Side-chain choices in a minibinder against the protease Prp

The target is the ribosomal processing cysteine protease Prp from Anaerovibrio: MIEIKVYRNSQGRISGYDVRGHHGEYGSDIVCAGISSLAQTALKGVGQHLHREVDYRVASGDLHARLKGVPDELTDAILETMLIGFYDIQEYDPDEISISVVQEV

The starting design is a minibinder of 75 residues: GSFRYQGPSSPEARALALEALAMALGNAVVRPGNDPELERAAIDMMRDQFPDLTEAEARELLEEHVRQFERELSQ

In silico complex, binder last:
Amino acid sequence: MIEIKVYRNSQGRISGYDVRGHHGEYGSDIVCAGISSLAQTALKGVGQHLHREVDYRVASGDLHARLKGVPDELTDAILETMLIGFYDIQEYDPDEISISVVQEV
Amino acid sequence: GSFRYQGPSSPEARALALEALAMALGNAVVRPGNDPELERAAIDMMRDQFPDLTEAEARELLEEHVRQFERELSQ
């Protein structure tokens, strides 16, 4: 089971995310590969392409990312697309993926 | 606080989102060896998020990123 948390700031914009429990297994596990690729591509897009400062940790089976600055329309484009992809994969295999949203007040 | 994202609001934001999705899905498809059913699923996901894409447009974008990733793996 893969556990995903998406953090939204007080304005409702995505400010970070966690991906845990994708077993580090590879090969034919399409669900794990899809989730991992979305999460890592989003991190690269925000950090390397948009040059936003991101606190992140990447380990086997775990990824943690937090924007240090204020989310904007461009970070939304990347991070919201990642989240939509997570939901699409969840529909394909709903018992494998748990997605929760943590909203700041 | 109940902001709901309703998709990219500018052509620049839309292009960024589409490219990121095509790149991520291309990478996922190549890892298991270019399974045609995975490729079809990826195309369907792209068109779900970007309904104005034709199947041919989505396939072309996806396949370009698949070819790019394959080149990187062979190095």
């Amino acid at each position: 089971m893969i556990e995903i948390k998406v953090y939204r700031n007080s304005q409702g914009r995505i400010s970070g995310y966690d991906v845990r429990g994708h077993h580090g297994e590879y090969g034919s596990d399409i669900v794990c590969a899809g989730i991992s690729s979305l999460a890592q591509t989003a991190l690269k897009g925000v950090g390397q392409h948009l040059h936003r400062e991101v606190d992140y940790r990447v380990a086997s089976g775990d990824l943690h990312a937090r924007l240090k600055g204020v989310p904007d329309e461009l970070t939304d484009a990347i991070l919201e697309t990642m989240l939509i992809g997570f939901y699409d994969i969840q529909e394909y295999d709903p018992d494998e993926i748990s997605i929760s949203v943590v909203q700041e007040v | 606080g109940s902001f709901r994202y309703q998709g990219p609001s500018s052509p620049e934001a839309r292009a960024l989102a589409l490219e990121a999705l095509a790149m991520a899905l291309g990478n996922a498809v190549v890892r298991p060896g270019n399974d045609p059913e995975l490729e079809r699923a990826a195309i369907d996901m792209m068109r779900d998020q970007f309904p104005d894409l034709t199947e041919a447009e989505a396939r072309e974008l996806l396949e370009e990123h698949v070819r790019q990733f394959e080149r990187e793996l062979s190095q």

The site on Prp is mostly helical. One stretch runs from Asp29 to Leu50, and another, from Glu73 to Tyr92, mixes hydrophobic side chains with acidic ones. A target loop adds Gln11, Gly12 and Arg13. The binder meets this surface with its N-terminal loop and its first two helices. Every structure and binding effect here is computed, and none is measured.

Problem. D48R changes binder Asp48, in helix 2, which sits close to the like charge of target Asp88. Is this variant an improvement over the starting design?

Solution. Yes, a large predicted improvement. Arg48 forms salt bridges with target Asp88 and Glu91, so the likely reason is that repulsion gives way to attraction. D48R is carried forward.

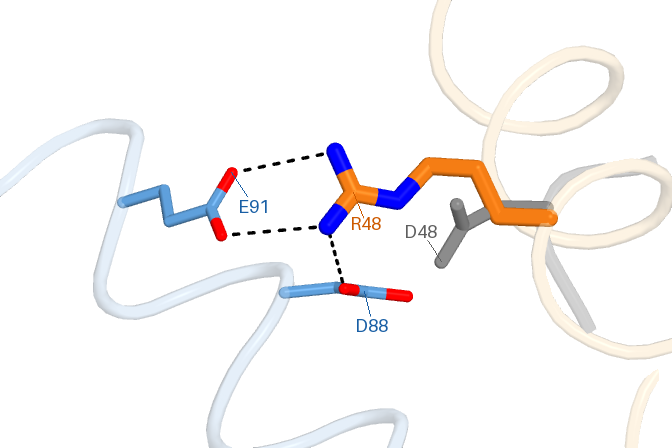
D48R beside target Asp88 and Glu91, with the old side chain gray, the new one orange and the target's residues blue. Only one of the repeated predictions is pictured each time, with dashes for its possible hydrogen bonds; the text counts only contacts that most of the models share.

Problem. Binder Tyr5, in the N-terminal loop, rests against target Asp76 and Glu80. Will the target be bound less tightly after Y5L?

Solution. Yes, far less tightly, by prediction. The variant has no reliable placement on the target, so its contacts cannot be read. Leucine lacks both the flat ring and the hydroxyl, and either could matter. Tyr5 stays.

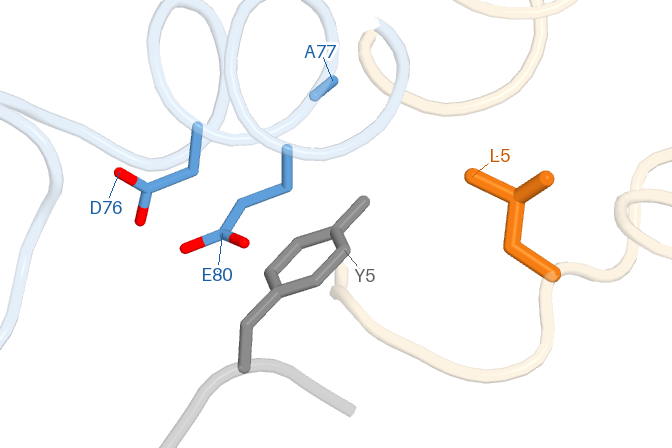
Y5L laid onto the earlier design's pose, with target Asp76, Ala77 and Glu80.

Problem. Y5D puts a short, charged side chain where the same tyrosine meets target Asp76 and Glu80. Should it be avoided?

Solution. Yes, predicted binding drops sharply, and the complex becomes uncertain. Aspartate gives up the ring and brings a negative charge toward two acids, which probably repel it.

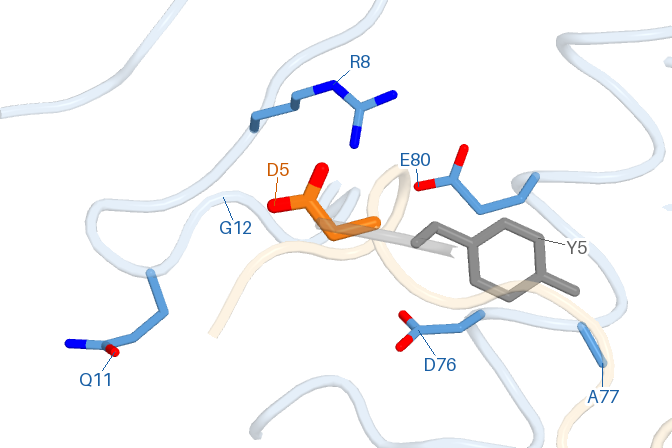
Y5D laid onto the earlier design's pose, with target residues including Asp76, Ala77 and Glu80.

Problem. S2R changes binder Ser2, a loop residue that grazes target Gln11, while R48D replaces the arginine paired with target Asp88 and Glu91. Is this variant worth synthesizing if the goal is tighter binding?

Solution. No, it is expected to bind worse. Arg2 still only brushes target Gln11, and Asp48 again faces the like charge of target Asp88. Since D48R helps on its own, its reversal is the probable cause.

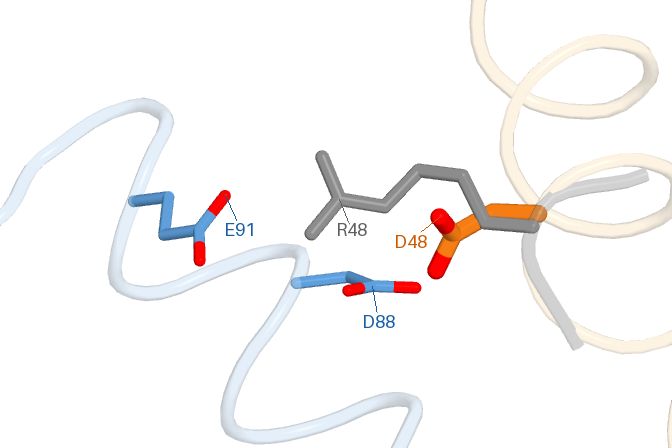
R48D beside target Asp88 and Glu91.

Problem. In binder helix 1, Leu16 nestles among target His49, Leu50, Leu74 and Ile78. Binder Ala24 lies against target Leu38 and Thr41, and its backbone hydrogen-bonds to target Ser37. Does L16V with A24W improve on the best design so far?

Solution. No, the prediction is a long step backward, with no dependable bound structure. Valine may underfill the hydrophobic patch, and tryptophan may not fit where a methyl group sits. The two effects cannot be separated here.

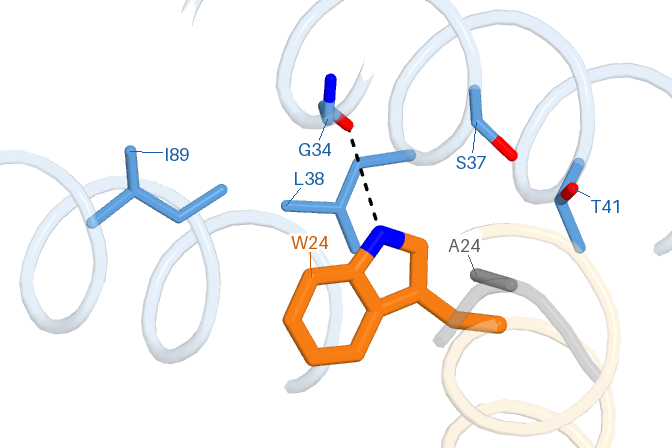
A24W among target Gly34, Ser37, Leu38, Thr41 and Ile89.

Problem. Y5F removes the hydroxyl from binder Tyr5, whose side chain lies on target Asp76 and Glu80. Will the target be bound less tightly?

Solution. Yes, computed binding is much weaker, and the binder's position is unresolved. A ring alone is apparently not enough. The hydroxyl may make a polar interaction near the acids, although the modelled contacts of Tyr5 show only packing.

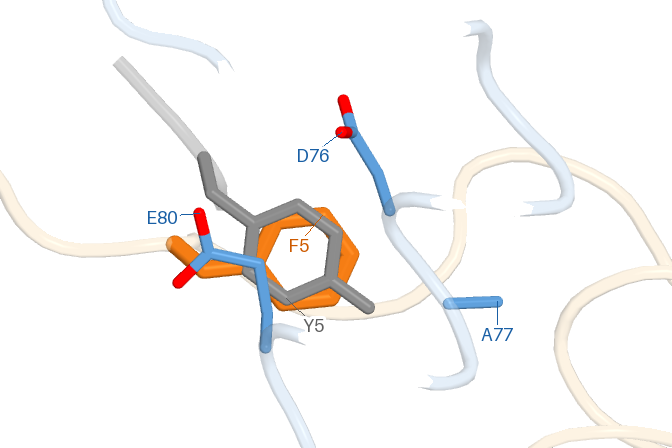
Y5F beside target Asp76, Ala77 and Glu80.

Problem. Farther along binder helix 1, Ala28 makes glancing contact with target Ile30, Ala33, Gly34 and Ser37, while binder Pro32 has no lasting partner. Should the combination of A28R and P32L be avoided?

Solution. No, it boosts predicted binding. Arg28 hydrogen-bonds to the backbone of target Ile30 and lies across target Ala33 and Gly34, while Leu32 covers target Ile30 and Ala33. Binder Arg31 now touches target Ala33 and hydrogen-bonds to target Ser37. In exchange, binder Ala24 loses its backbone bond to that serine, and binder Met45 loses contact with target Ile89.

Longer side chains probably cover this patch better, and removing proline may steady the helix. Neither substitution can be credited alone, and both are carried forward.

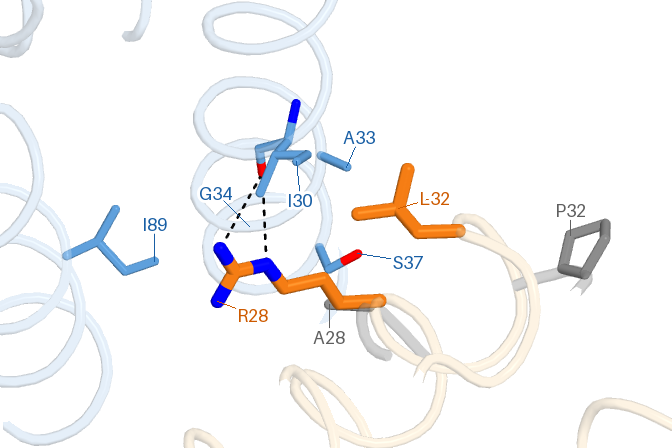
A28R and P32L with target Ile30, Ala33, Gly34, Ser37 and Ile89.

Problem. Phe3, in the binder's N-terminal loop, leans on target Gly12 and Arg13. Is the F3N variant worth making for tighter binding?

Solution. No, it is predicted to bind far worse, and no convincing complex emerges. An aromatic face can lie flat on the exposed backbone of a glycine and alongside an arginine. Small, polar asparagine probably cannot supply that surface.

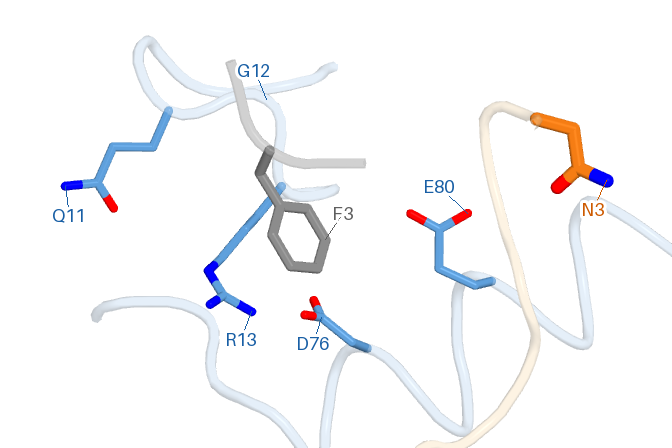
F3N laid onto the earlier design's pose, with target Gln11, Gly12, Arg13, Asp76 and Glu80.

Problem. R28A removes the binder arginine that bonds to the backbone of target Ile30 and covers target Ala33 and Gly34. L32V shortens the leucine lying on target Ile30 and Ala33. Is the pair an improvement over the best design so far?

Solution. No, it is a step backward in predicted binding. Ala28 reaches only target Ala33, and Val32 only target Ile30. Binder Arg31 loses its contact with target Ala33, while target Glu73 loses a hydrogen bond from binder Ser10 and packing from binder Ala13. Thinner coverage is a plausible cause, though the share of each substitution is unknown.

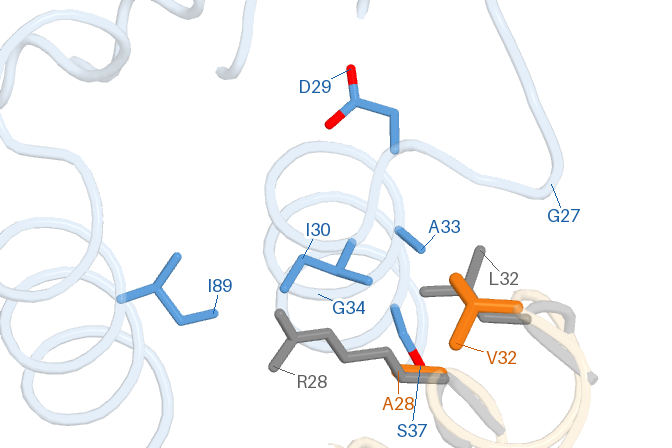
R28A and L32V with target residues including Ile30, Ala33, Gly34 and Ser37.

Problem. Binder Ala13, in helix 1, sits against target Glu73. Should A13S be avoided?

Solution. Yes, modelled binding falls steeply, leaving no trustworthy pose. Serine favors helices less than alanine does, and its hydroxyl may be costly to bury, but the contacts do not explain so large an effect.

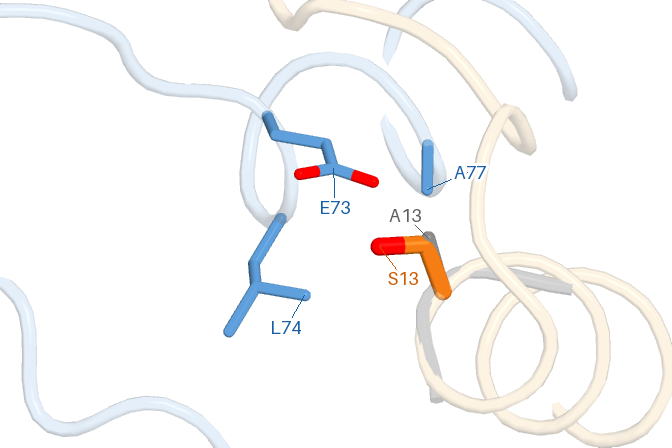
A13S laid onto the earlier design's pose, with target Glu73, Leu74 and Ala77.

Problem. Binder Ala24 now touches target Ser37, Leu38 and Thr41. If tighter binding is the goal, is A24T worth synthesizing?

Solution. No, it is expected to bind much worse, and it cannot be placed with confidence. Threonine branches next to the backbone and may crowd the closely approaching helices. A shortage of room would also fit the variant containing A24W.

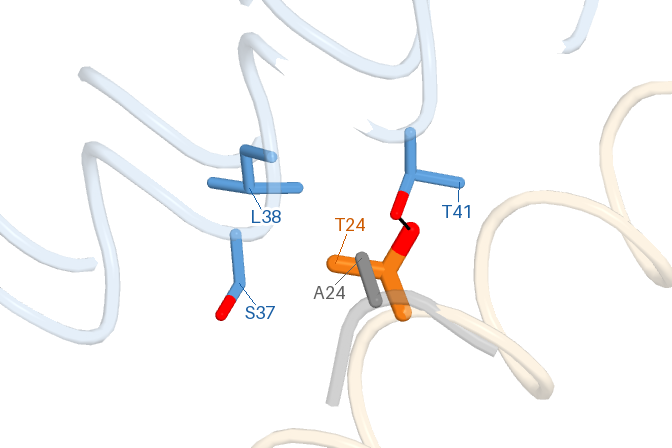
A24T beside target Ser37, Leu38 and Thr41.

Problem. Y5L replaces the binder tyrosine on target Asp76 and Glu80, and Q49R changes binder Gln49, in helix 2, which rests on target Ile84. Will the target be bound less tightly after both?

Solution. Yes, much less tightly in the prediction, with no well-defined binding mode. Y5L alone produces a large loss, so this says little about Arg49 except that it offers no rescue.

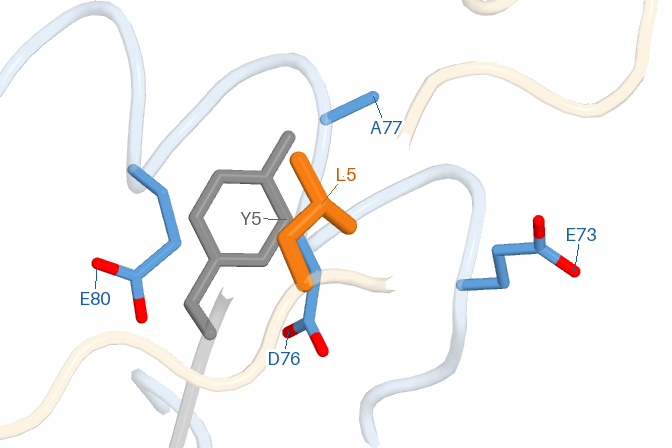
Y5L beside target Glu73, Asp76, Ala77 and Glu80.

Problem. Binder Leu38, in helix 2, only just reaches target Ile30. Is the L38M variant an improvement over the best design so far?

Solution. Yes, predicted binding improves. Met38 settles against target Ile30, probably because its longer, unbranched side chain spans the gap more easily. Elsewhere, binder Asn27 gains packing and a hydrogen bond with target Ser37, while binder Ala13 loses contact with target Glu73. L38M is carried forward.

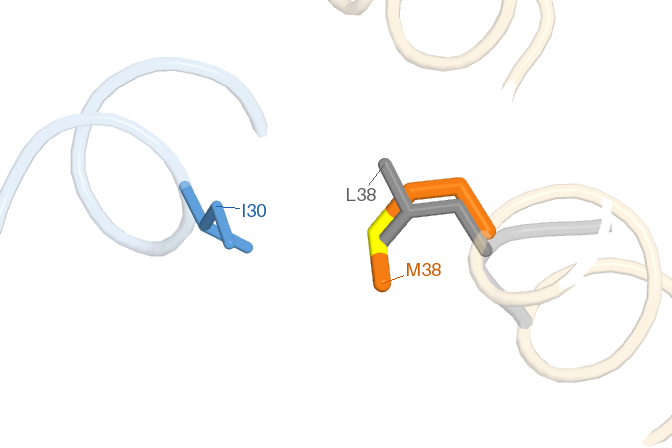
The binder's L38M beside target Ile30.

Problem. L16I reshapes the binder leucine held among target His49, Leu50, Leu74 and Ile78, and A17L enlarges its neighbor, which faces target Ala77. Will the target be bound less tightly?

Solution. Yes, computed binding is far weaker, and no clear arrangement of the two proteins results. Both positions stay hydrophobic, which points to shape. Isoleucine branches earlier than leucine, and Leu17 may push the helices apart. Either or both could be responsible.

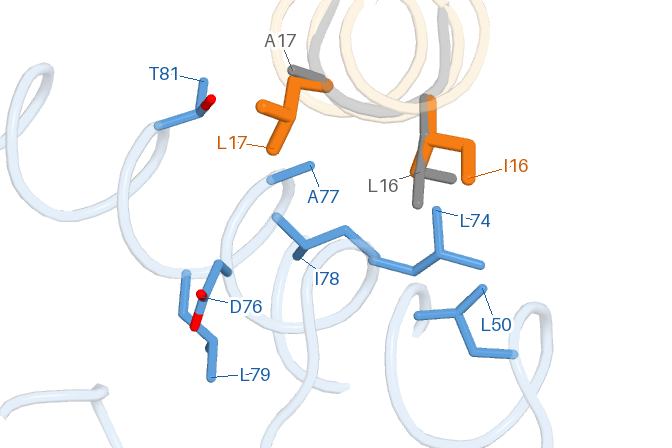
L16I and A17L laid onto the earlier design's pose, with target residues including Leu50, Leu74, Ala77 and Ile78.

Problem. Y5N puts an amide in place of the binder tyrosine on target Asp76 and Glu80. N27L replaces binder Asn27, in helix 1, which touches and hydrogen-bonds to target Ser37. Should this pair be avoided?

Solution. Yes, predicted binding drops a long way, and the pose is unreliable. A leucine side chain cannot keep the hydrogen bond, but the other variants at position 5 suggest that losing tyrosine could be enough by itself.

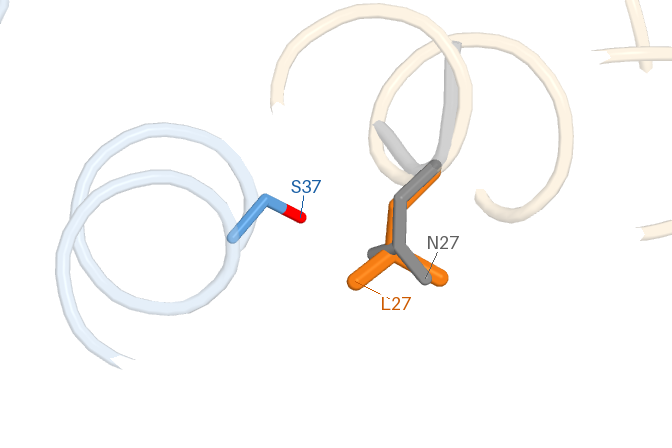
N27L laid onto the earlier design's pose, with target Ser37.

Problem. Binder Phe69, in helix 3, makes no consistent contact with the target. Is the F69W variant worth synthesizing for tighter binding?

Solution. No, it is predicted to bind worse. Trp69 skims target Thr41 and Lys44, binder Ala20 gains contact with target Ile78, and binder Glu72 forms a salt bridge with target Lys44. However, binder Arg28 loses its hydrogen bond to the backbone of target Ile30. The larger ring may shift the binder at a cost that the added contacts do not repay. Phe69 stays.

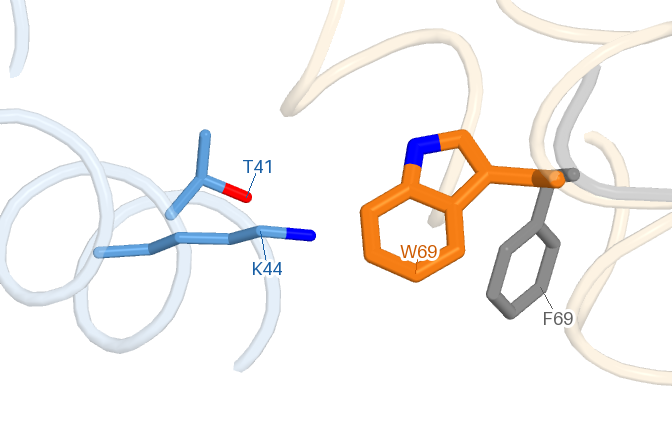
F69W beside target Thr41 and Lys44.

Problem. Y5F is now made in a binder carrying Arg28, Leu32 and Met38, where Tyr5 still lies on target Asp76 and Glu80. In this setting, does it improve on the best design so far?

Solution. No, it is again a large predicted setback, without a credible bound pose. The same result in two backgrounds strengthens the inference that the hydroxyl matters.

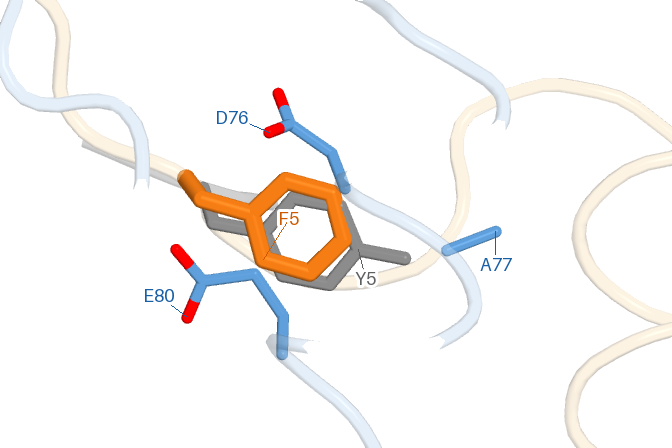
Y5F with target Asp76, Ala77 and Glu80.

Problem. Binder Glu12, early in helix 1, lies along target Leu74. Will the target be bound less tightly after E12W?

Solution. Yes, far less tightly by computation, and the binder finds no definite position. Glutamate can rest its methylene groups on a leucine while keeping its charge in water. A bulky indole may not fit the same space.

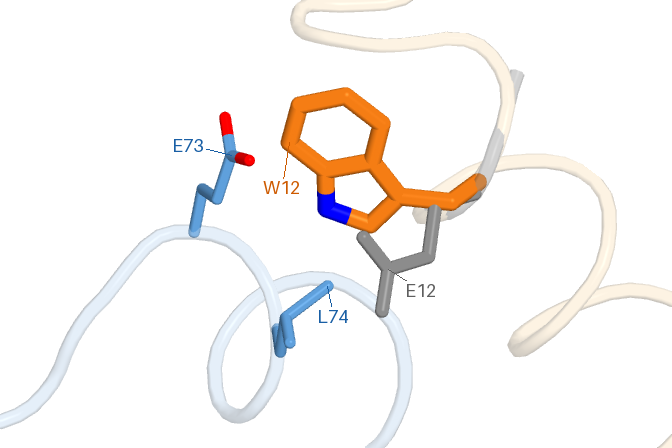
E12W laid onto the earlier design's pose, with target Glu73 and Leu74.

Problem. E12F offers target Leu74 a smaller aromatic ring in place of the same binder glutamate. Should it be avoided?

Solution. Yes, expected binding drops greatly, and the complex is again poorly defined. Both rings may fit badly, or glutamate may help to stabilize the start of the helix. The contacts do not settle which.

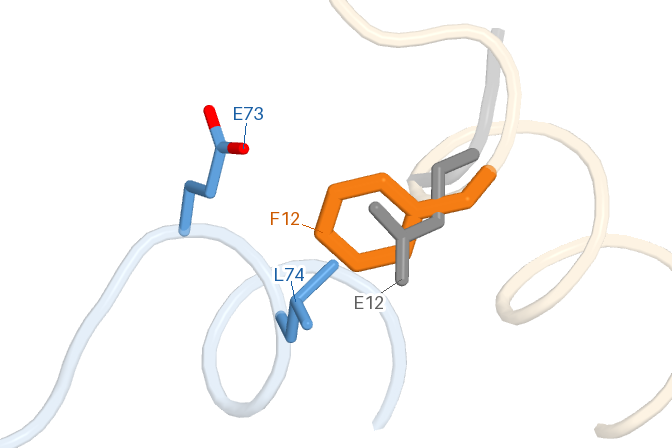
E12F laid onto the earlier design's pose, with target Glu73 and Leu74.

The best design overall is the L38M variant, which also carries A28R, P32L and D48R. It is predicted to bind far better than the starting design, and its interface is modelled with confidence.

Its sequence is: GSFRYQGPSSPEARALALEALAMALGNRVVRLGNDPEMERAAIDMMRRQFPDLTEAEARELLEEHVRQFERELSQ

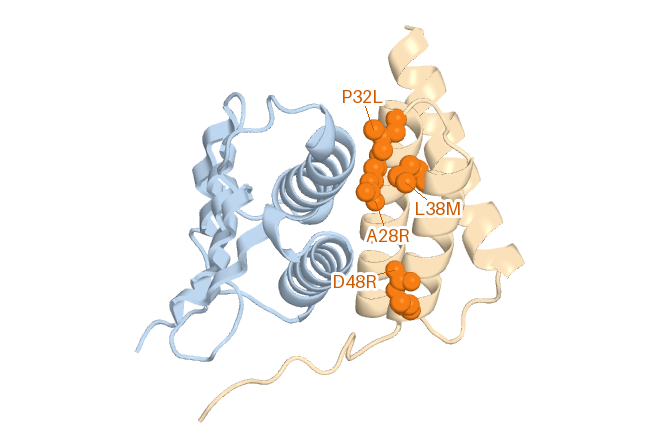
The whole final complex, with the target pale blue, the binder pale orange and the side chains that differ from the start as orange spheres.

What, then, does Prp want from a binder? In the binder's N-terminal loop, the predictions favor two aromatic residues, Phe3 against target Gly12 and Arg13, and Tyr5 against target Asp76 and Glu80. Every variant lacking that tyrosine fares far worse, even with phenylalanine in its place.

Along binder helix 1, they favor a close fit, with Glu12 on target Leu74, Leu16 in the patch formed by target His49, Leu50, Leu74 and Ile78, and small alanines at binder positions 13, 17 and 24. Farther on, the binder's polar Asn27 and Arg31 hydrogen-bond to target Ser37, and Arg31 also reaches target Ser36. Around target Ile30, reach appears to help, as binder Arg28 bonds to its backbone while the hydrophobic binder residues Leu32 and Met38 press against it. The evidence for binder positions 16, 17, 27, 28 and 32 comes only from paired substitutions.

Opposite target Asp88, the predictions favor a positive charge, supplied by binder Arg48. Its neighbor Gln49 rests on target Ile84 and hydrogen-bonds to the backbone of target Thr81. They disfavor an acid at binder position 5 or 48, asparagine at 3, aromatic rings at 12, serine at 13, added bulk at 24 and tryptophan at 69.